Q: A phenylalanine sits on a strand of the bacterial toxin RelG, beside a helical surface, and a nanobody is modeled against that patch. These are the sequences.

RelG: MRAQGHPWKLEFRAGAQRALEGLAQRNPHIASKLIQKIQWLRKNVDSIRHEKLRGREEYSLHFGQYRVLYELDWTQQRIVIVRVGAHNAAYRG

Starting nanobody: QVQLVESGGGSVQAGGSLRLSCAASGSRVIFLNVGWFRQAPGKEREGVAALGLVKGETYYANSVKGRFTVSLDNAKNTVYLQMNSLKPEDTALYYCAASNSLSRLGLSASGYDYWGQGTQVTVSA

A model of the two together, with the target as the first chain:
């Protein structure tokens, strides 16, 4: 059994929540893959090399053309999902 | 067409265990929340357990805490309700329900858009 403390908290900003909910309805296959990536991130926060966006506080996960942008609070062991969307959709907002 | 299909119901003596399964049939579908509900004859339907598939939160009715466990098998895309230490009061038709709204997770039936047909659980004294 792994000696892991409490699982990291997972929170969504409102825009990211709406984006994921919309994707689950419009393109369930992609949403499933993104959810799996988020779950993998949560399980592996302590052991992976997080890819930081240049000049920003956010980190990113990639799956094909899609990104999940997130922030980490190591003190509270909290992941905040900031944005979910296609890579090119970043220019919209 | 999305159909939720429950299985694993049956008859068991008090103190026994059963495991219910809930799977989606039809085209590939993703849900964000899954709930288990039950209804005994002459009673209102009540929420029993719920699982958020993204954050992994769980909710349980007080009457089943410590005895029932909801879980997900990602490989099979199947949600389970493990029911231990069953009592005659647990006798009911058990439904699986699902929704695509993170904010509606819980034990309220109004939070769920998709429903199965139910599987009977009967617990004899």
């Amino acid at each position: 059994m792994r000696a892991q403390g409490h699982p990291w908290k997972l929170e969504f900003r409102a825009g990211a929540q709406r984006a994921l909910e919309g994707l689950a309805q419009r393109n369930p296959h992609i949403a499933s893959k993104l959810i799996q990536k988020i779950q993998w991130l949560r399980k592996n926060v302590d052991s992976i090399r997080h890819e930081k966006l240049r000049g920003r506080e956010e980190y990113s996960l990639h799956f094909g053309q899609y990104r999940v942008l997130y922030e980490l609070d190591w003190t509270q062991q909290r992941i905040v999902i900031v944005r979910v969307g296609a890579h090119n959709a970043a220019y919209r907002g | 067409q999305v159909q939720l299909v429950e299985s694993g119901g049956g008859s068991v003596q008090a103190g026994g265990s059963l495991r219910l399964s809930c799977a989606a049939s039809g085209s590939r579908v993703i849900f964000l929340n899954v709930g288990w509900f039950r209804q005994a004859p002459g009673k209102e339907r009540e929420g029993v357990a719920a699982l958020g598939l993204v954050k992994g939160e769980t909710y349980y009715a007080n009457s089943v805490k410590g005895r029932f466990t909801v879980s997900l098998d990602n490989a099979k895309n199947t949600v389970y309700l493990q029911m231990n230490s069953l009592k005659p009061e647990d006798t009911a038709l058990y439904y699986c329900a699902a929704s695509n709204s993170l904010s509606r997770l819980g034990l309220s039936a109004s939070g769920y858009d998709y429903w199965g047909q139910g599987t009977q659980v009967t617990v004899s004294a």

How do they meet?

A: Numbering is sequential along each chain, not by antibody convention. The phenylalanine is target F12, touched by the nanobody's V54 and K55 in CDR2 and L102 in CDR3. In CDR1, I30 lies on target A24, P28, A31 and S32. The structures are models, so every effect on binding is a prediction. Mutations are all in the nanobody, and each mutant is built on the baseline, the best design so far.

Q: What does K55Y/L102D do?

A: It is a poorer predicted binder than the start. K55 lies against target L10 and F12, with a backbone hydrogen bond to R42, while L102 covers target F12 and Q17, with a backbone bond to E21. The mutant has no reliable pose. An aspartate near that ring and glutamate plausibly fits badly, but the mutations cannot be separated.

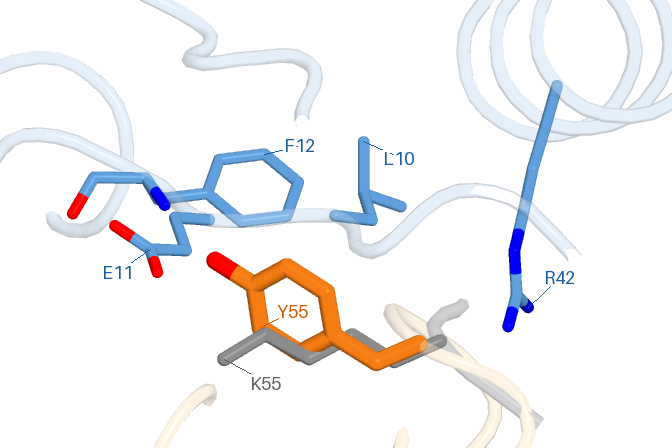
K55Y overlaid on the earlier pose near target L10, F12 and R42, with the old side chain gray, the new one orange and target residues blue. Throughout, dashed lines are the polar contacts of just the one model drawn; some don't hold up in repeat predictions, and the text doesn't count them.

Q: And V54Q/L102A?

A: This one is inferior by the score. V54 normally rests on target F12 and I35. Making it polar while shortening L102 may strip nonpolar cover from F12, though the mutant's placement is too uncertain to show that.

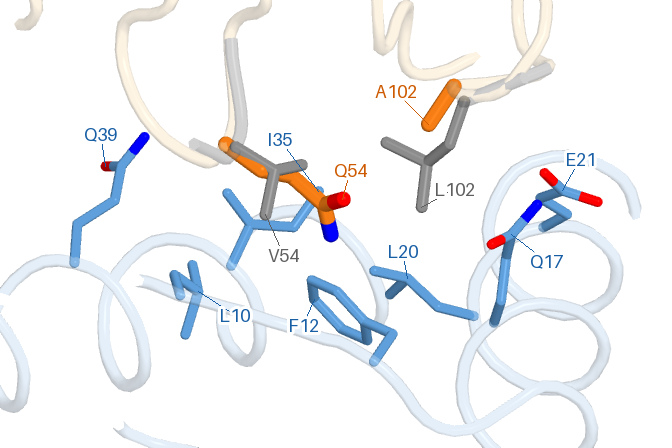
V54Q and L102A on the earlier pose, near target F12, E21 and I35.

Q: How does K55L/S103A fare?

A: The pair makes a poorer predicted binder, without a dependable pose. Leucine replaces the lysine on target L10 and F12, and alanine removes a CDR3 hydroxyl that only grazes target Q17 and E21. Those contacts offer no clear explanation.

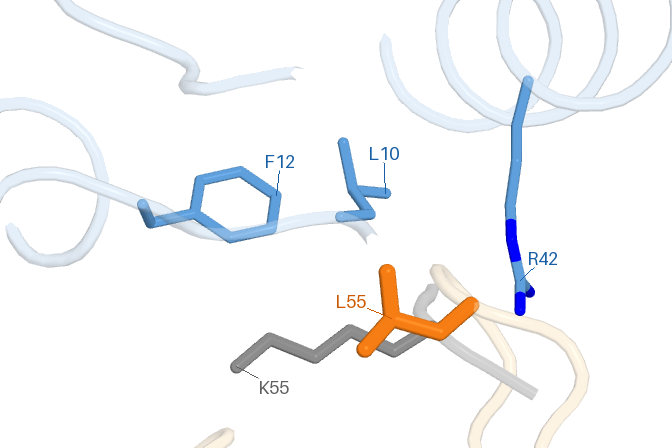
K55L with target L10, F12 and R42.

Q: What about S101L/L102H, both in CDR3?

A: By the score, it is inferior. S101 hardly reaches target E21, whereas L102 is well engaged. A polar histidine may suit target F12 less than leucine does, but no trustworthy arrangement emerges to confirm it.

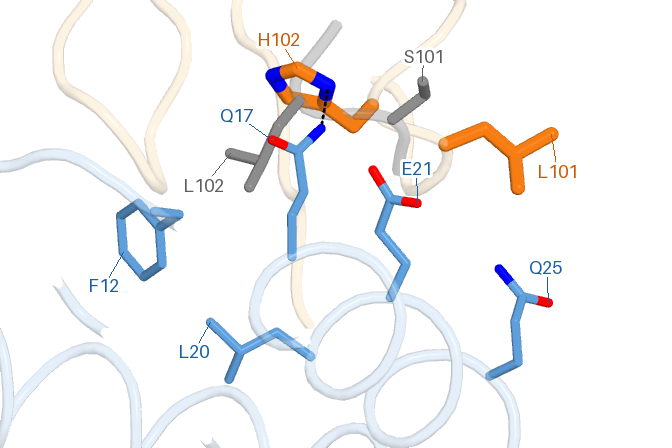
L102H and S101L with target F12, Q17, E21 and Q25.

Q: What happens with I30N/L102R?

A: The result is a poorer predicted binder whose position is unresolved. Two nonpolar contacts become polar at once, one by target A24 and P28, the other on F12. Either could be responsible.

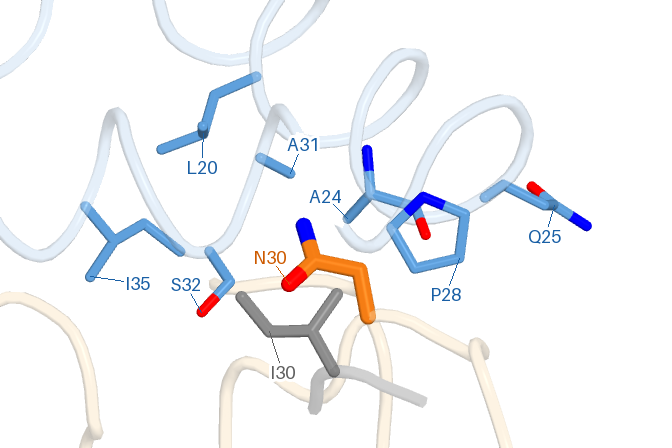
I30N on the earlier pose, near target A24, P28, A31 and S32.

Q: How about L32I/S101G?

A: It is inferior by the score, with no settled pose. The nanobody's L32, in CDR1, leans on target E21. Isoleucine branches nearer the backbone and glycine adds flexibility, so the loops may shift, but that is conjecture.

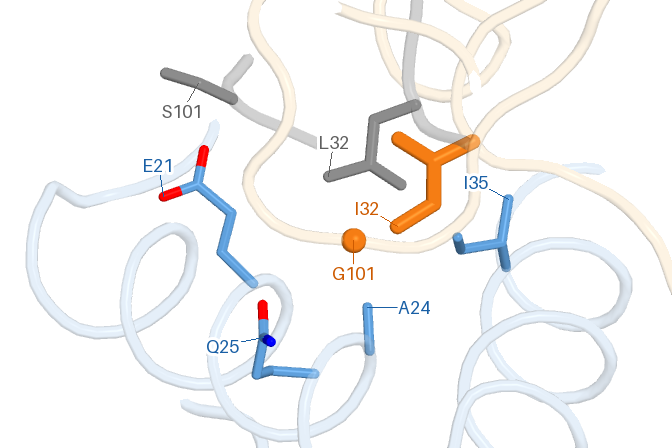
L32I and S101G with target E21, A24 and Q25.

Q: What comes of V54N/K55A/L102R?

A: A poorer predicted binder. All three residues touching target F12 become polar or small, which probably deprives the ring of its nonpolar partners. The model cannot place this mutant with any certainty.

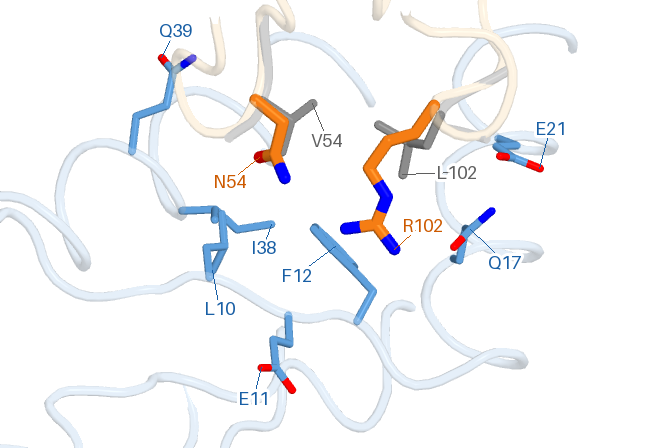
V54N and L102R on the earlier pose, near target F12, Q17, E21 and Q39.

Q: And K55R/L102P?

A: The mutant is inferior by the score, and its docking is uncertain. Arginine keeps the positive charge near target R42. Proline constrains the loop and lacks an amide hydrogen, so it could disturb the backbone bond to target E21.

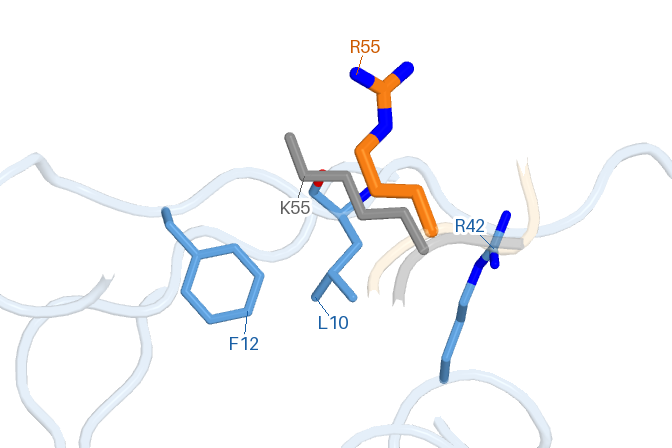
K55R on the earlier pose, near target L10, F12 and R42.

Q: What does R28L/I30L/N100Y give?

A: It gives a poorer predicted binder. The nanobody's R28 only brushes target P28, and its N100 only brushes target E21. The reshaped residue 30 or the bulky tyrosine might fit badly, but without a credible pose the cause stays open.

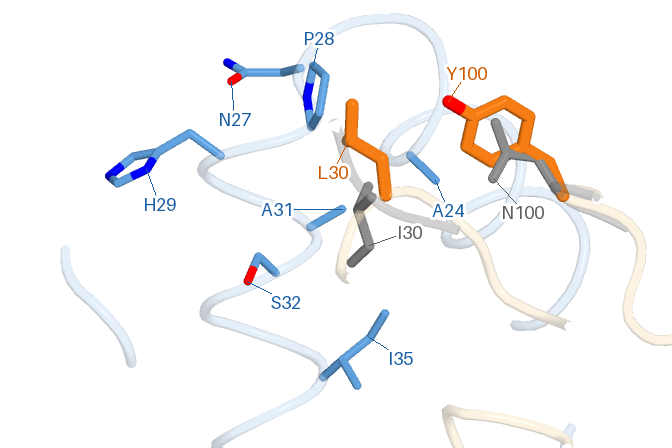
I30L and N100Y on the earlier pose, near target A24, P28, A31 and S32.

Q: How does S101Y/L102Y compare?

A: It is inferior by the score, so the start remains the baseline. Two large rings replace a marginal serine and the leucine on target F12 and Q17. Crowding is conceivable, though the pose is too doubtful to tell.

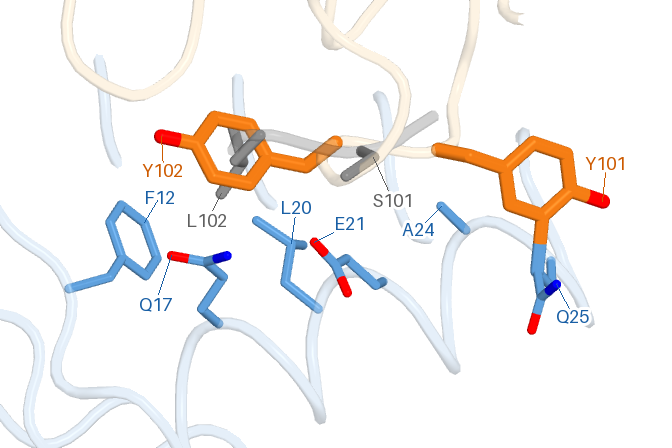
L102Y and S101Y with target F12, Q17, E21 and Q25.

Q: What about K55Y/G56E/S101R?

A: This is a far better predicted binder and becomes the baseline. Y55 keeps the lysine's contacts with target L10 and F12 and its backbone bond to R42. Where G56 scarcely reached target R42, E56 lies against Q39 and forms a salt bridge with K43. R101, like the serine, only skims target E21, while L102 gains packing on target L20 and E21.

Trading a lysine for a neutral ring and adding an acid should suit the positive R42 and K43, although no mutation is isolated. Since K55Y also appears in the poorer K55Y/L102D, suspicion there now falls on the aspartate.

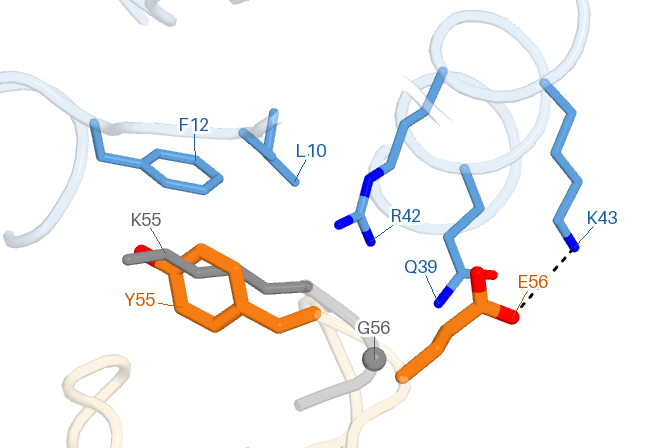
K55Y and G56E with target L10, F12, Q39, R42 and K43.

Q: On that baseline, what does N100T/S103D do?

A: It is superior by the score, and both mutations carry forward. N100 is barely in reach of target E21 and Q25, but T100 sits against Q25 and hydrogen bonds to it. D103 keeps the bond that S103 makes to target Q17 in the baseline, while bringing a like charge close to E21. The threonine seems the likelier source of the gain, though the two arrive together.

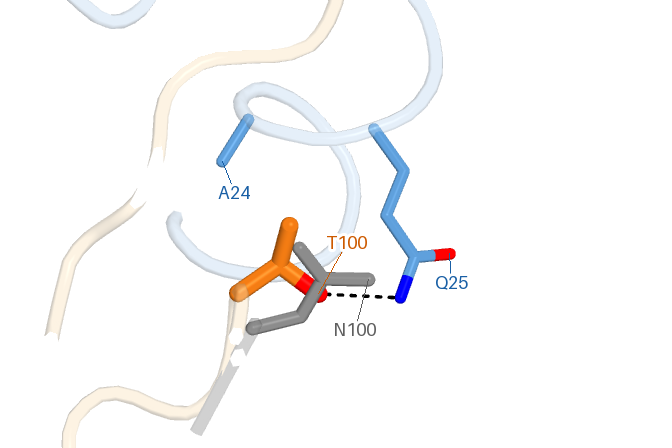
N100T with target A24 and Q25.

Q: And I30A/G52H?

A: The mutant is a better predicted binder and takes over as baseline. A30 retains the isoleucine's backbone-to-backbone bond with target A24 and its packing on A24 and P28, but no longer reaches target S32. Residue 52, in CDR2, has no steady target contact before or after. V54 gains a backbone bond to target Q39, while the nanobody's L32 leaves target E21 and L102 leaves target L20. The loops may settle more comfortably, but the contacts do not clearly explain the gain.

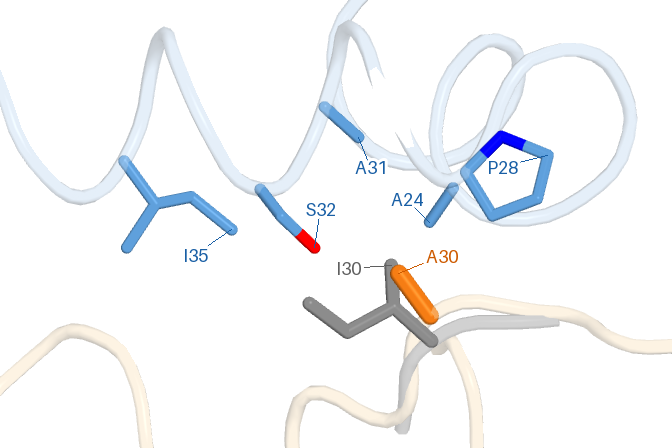
I30A with target A24, P28, A31 and S32.

Q: What is the effect of R28M/T100L?

A: It is about level by the score, so the baseline stands. The nanobody's residue 28 stays at the fringe of target Q25 and P28. L100 keeps the threonine's packing on target A24 and Q25 but loses the hydrogen bond to Q25. That bond appears dispensable, perhaps offset by leucine's larger nonpolar surface.

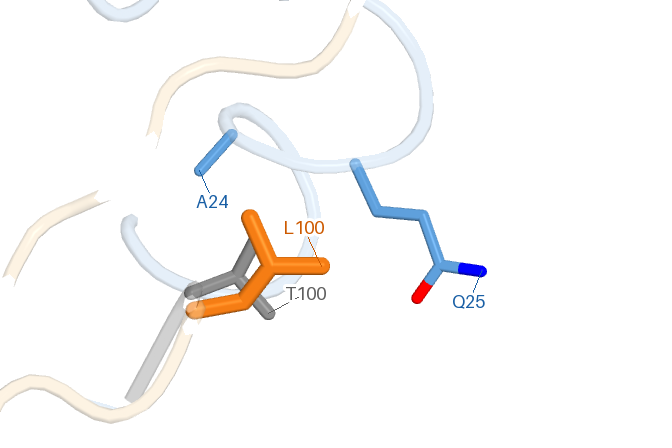
T100L with target A24 and Q25.

Q: How does L53I/R101S fare?

A: It is a comparable predicted binder and is not adopted. Residue 53, in CDR2, bonds to target Q39 through its backbone, which isoleucine does too. S101 grazes target E21 just as R101 does. This suggests the arginine contributes little, pointing to CDR2 for the earlier large gain.

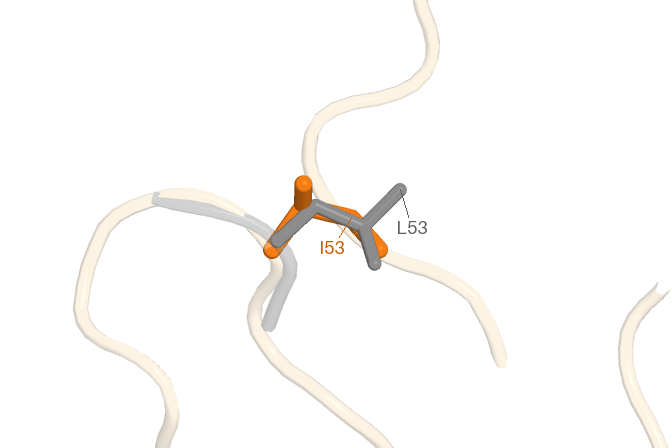
L53I, with no target residue close enough to be drawn.

Q: And L53Y/Y55M/T100I?

A: By the score it is roughly even, leaving the baseline in place. Y53 keeps the backbone bond to target Q39 and adds packing on I35. M55 reproduces the tyrosine's contacts with target L10, F12 and R42, so a ring seems unnecessary. I100 rests on target A24 and Q25 without the hydrogen bond. L102 regains target L20, but V54 loses its bond to target Q39, so gains and losses may cancel.

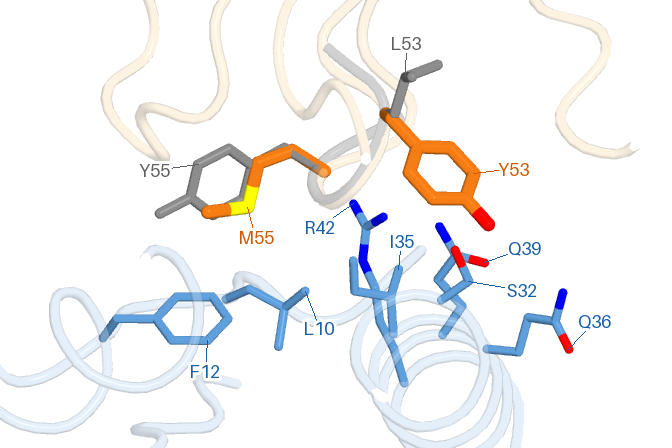
Y55M and L53Y with target L10, F12, I35, Q39 and R42.

Q: Which design is best overall?

A: The one carrying I30A/G52H/K55Y/G56E/N100T/S101R/S103D. It is a far better predicted binder than the start, and its interface is modeled with confidence.

Its sequence is: QVQLVESGGGSVQAGGSLRLSCAASGSRVAFLNVGWFRQAPGKEREGVAALHLVYEETYYANSVKGRFTVSLDNAKNTVYLQMNSLKPEDTALYYCAASTRLDRLGLSASGYDYWGQGTQVTVSA

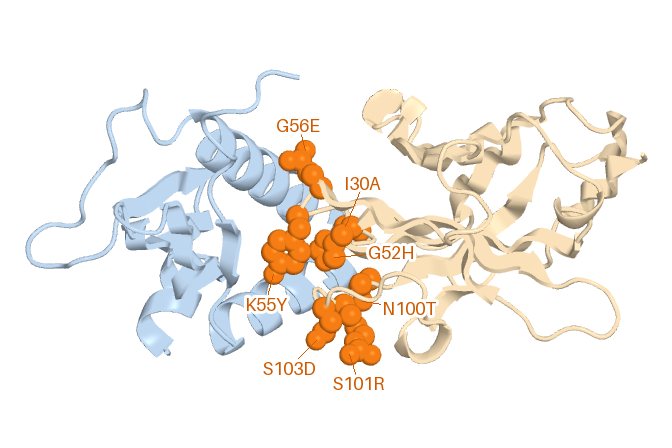
The final complex, with the target pale blue, the nanobody pale orange and side chains that differ from the start as orange spheres.

Q: What does RelG want from a binder?

A: The predictions favor nonpolar cover around target F12, supplied by V54, L102 and residue 55. At 55, tyrosine or methionine serves alongside E56, although leucine fares poorly in a mutant lacking that acid. They also favor the glutamate at 56 itself, paired with target K43.

Against the helix bearing target A24 and Q25, alanine suffices at binder position 30, and threonine, leucine or isoleucine fits at 100. Serine or aspartate at 103 can hydrogen bond to target Q17. Backbone bonds from binder residues 30, 53, 54, 55 and 102 complete the interface, while the side chains at 28, 53 and 101 seem to allow some latitude.

The predictions disfavor polar replacements for V54 and, most consistently, replacing L102. Every such mutant is a poorer predicted binder, though each carries other mutations and lacks a reliable pose, so the blame is inferred.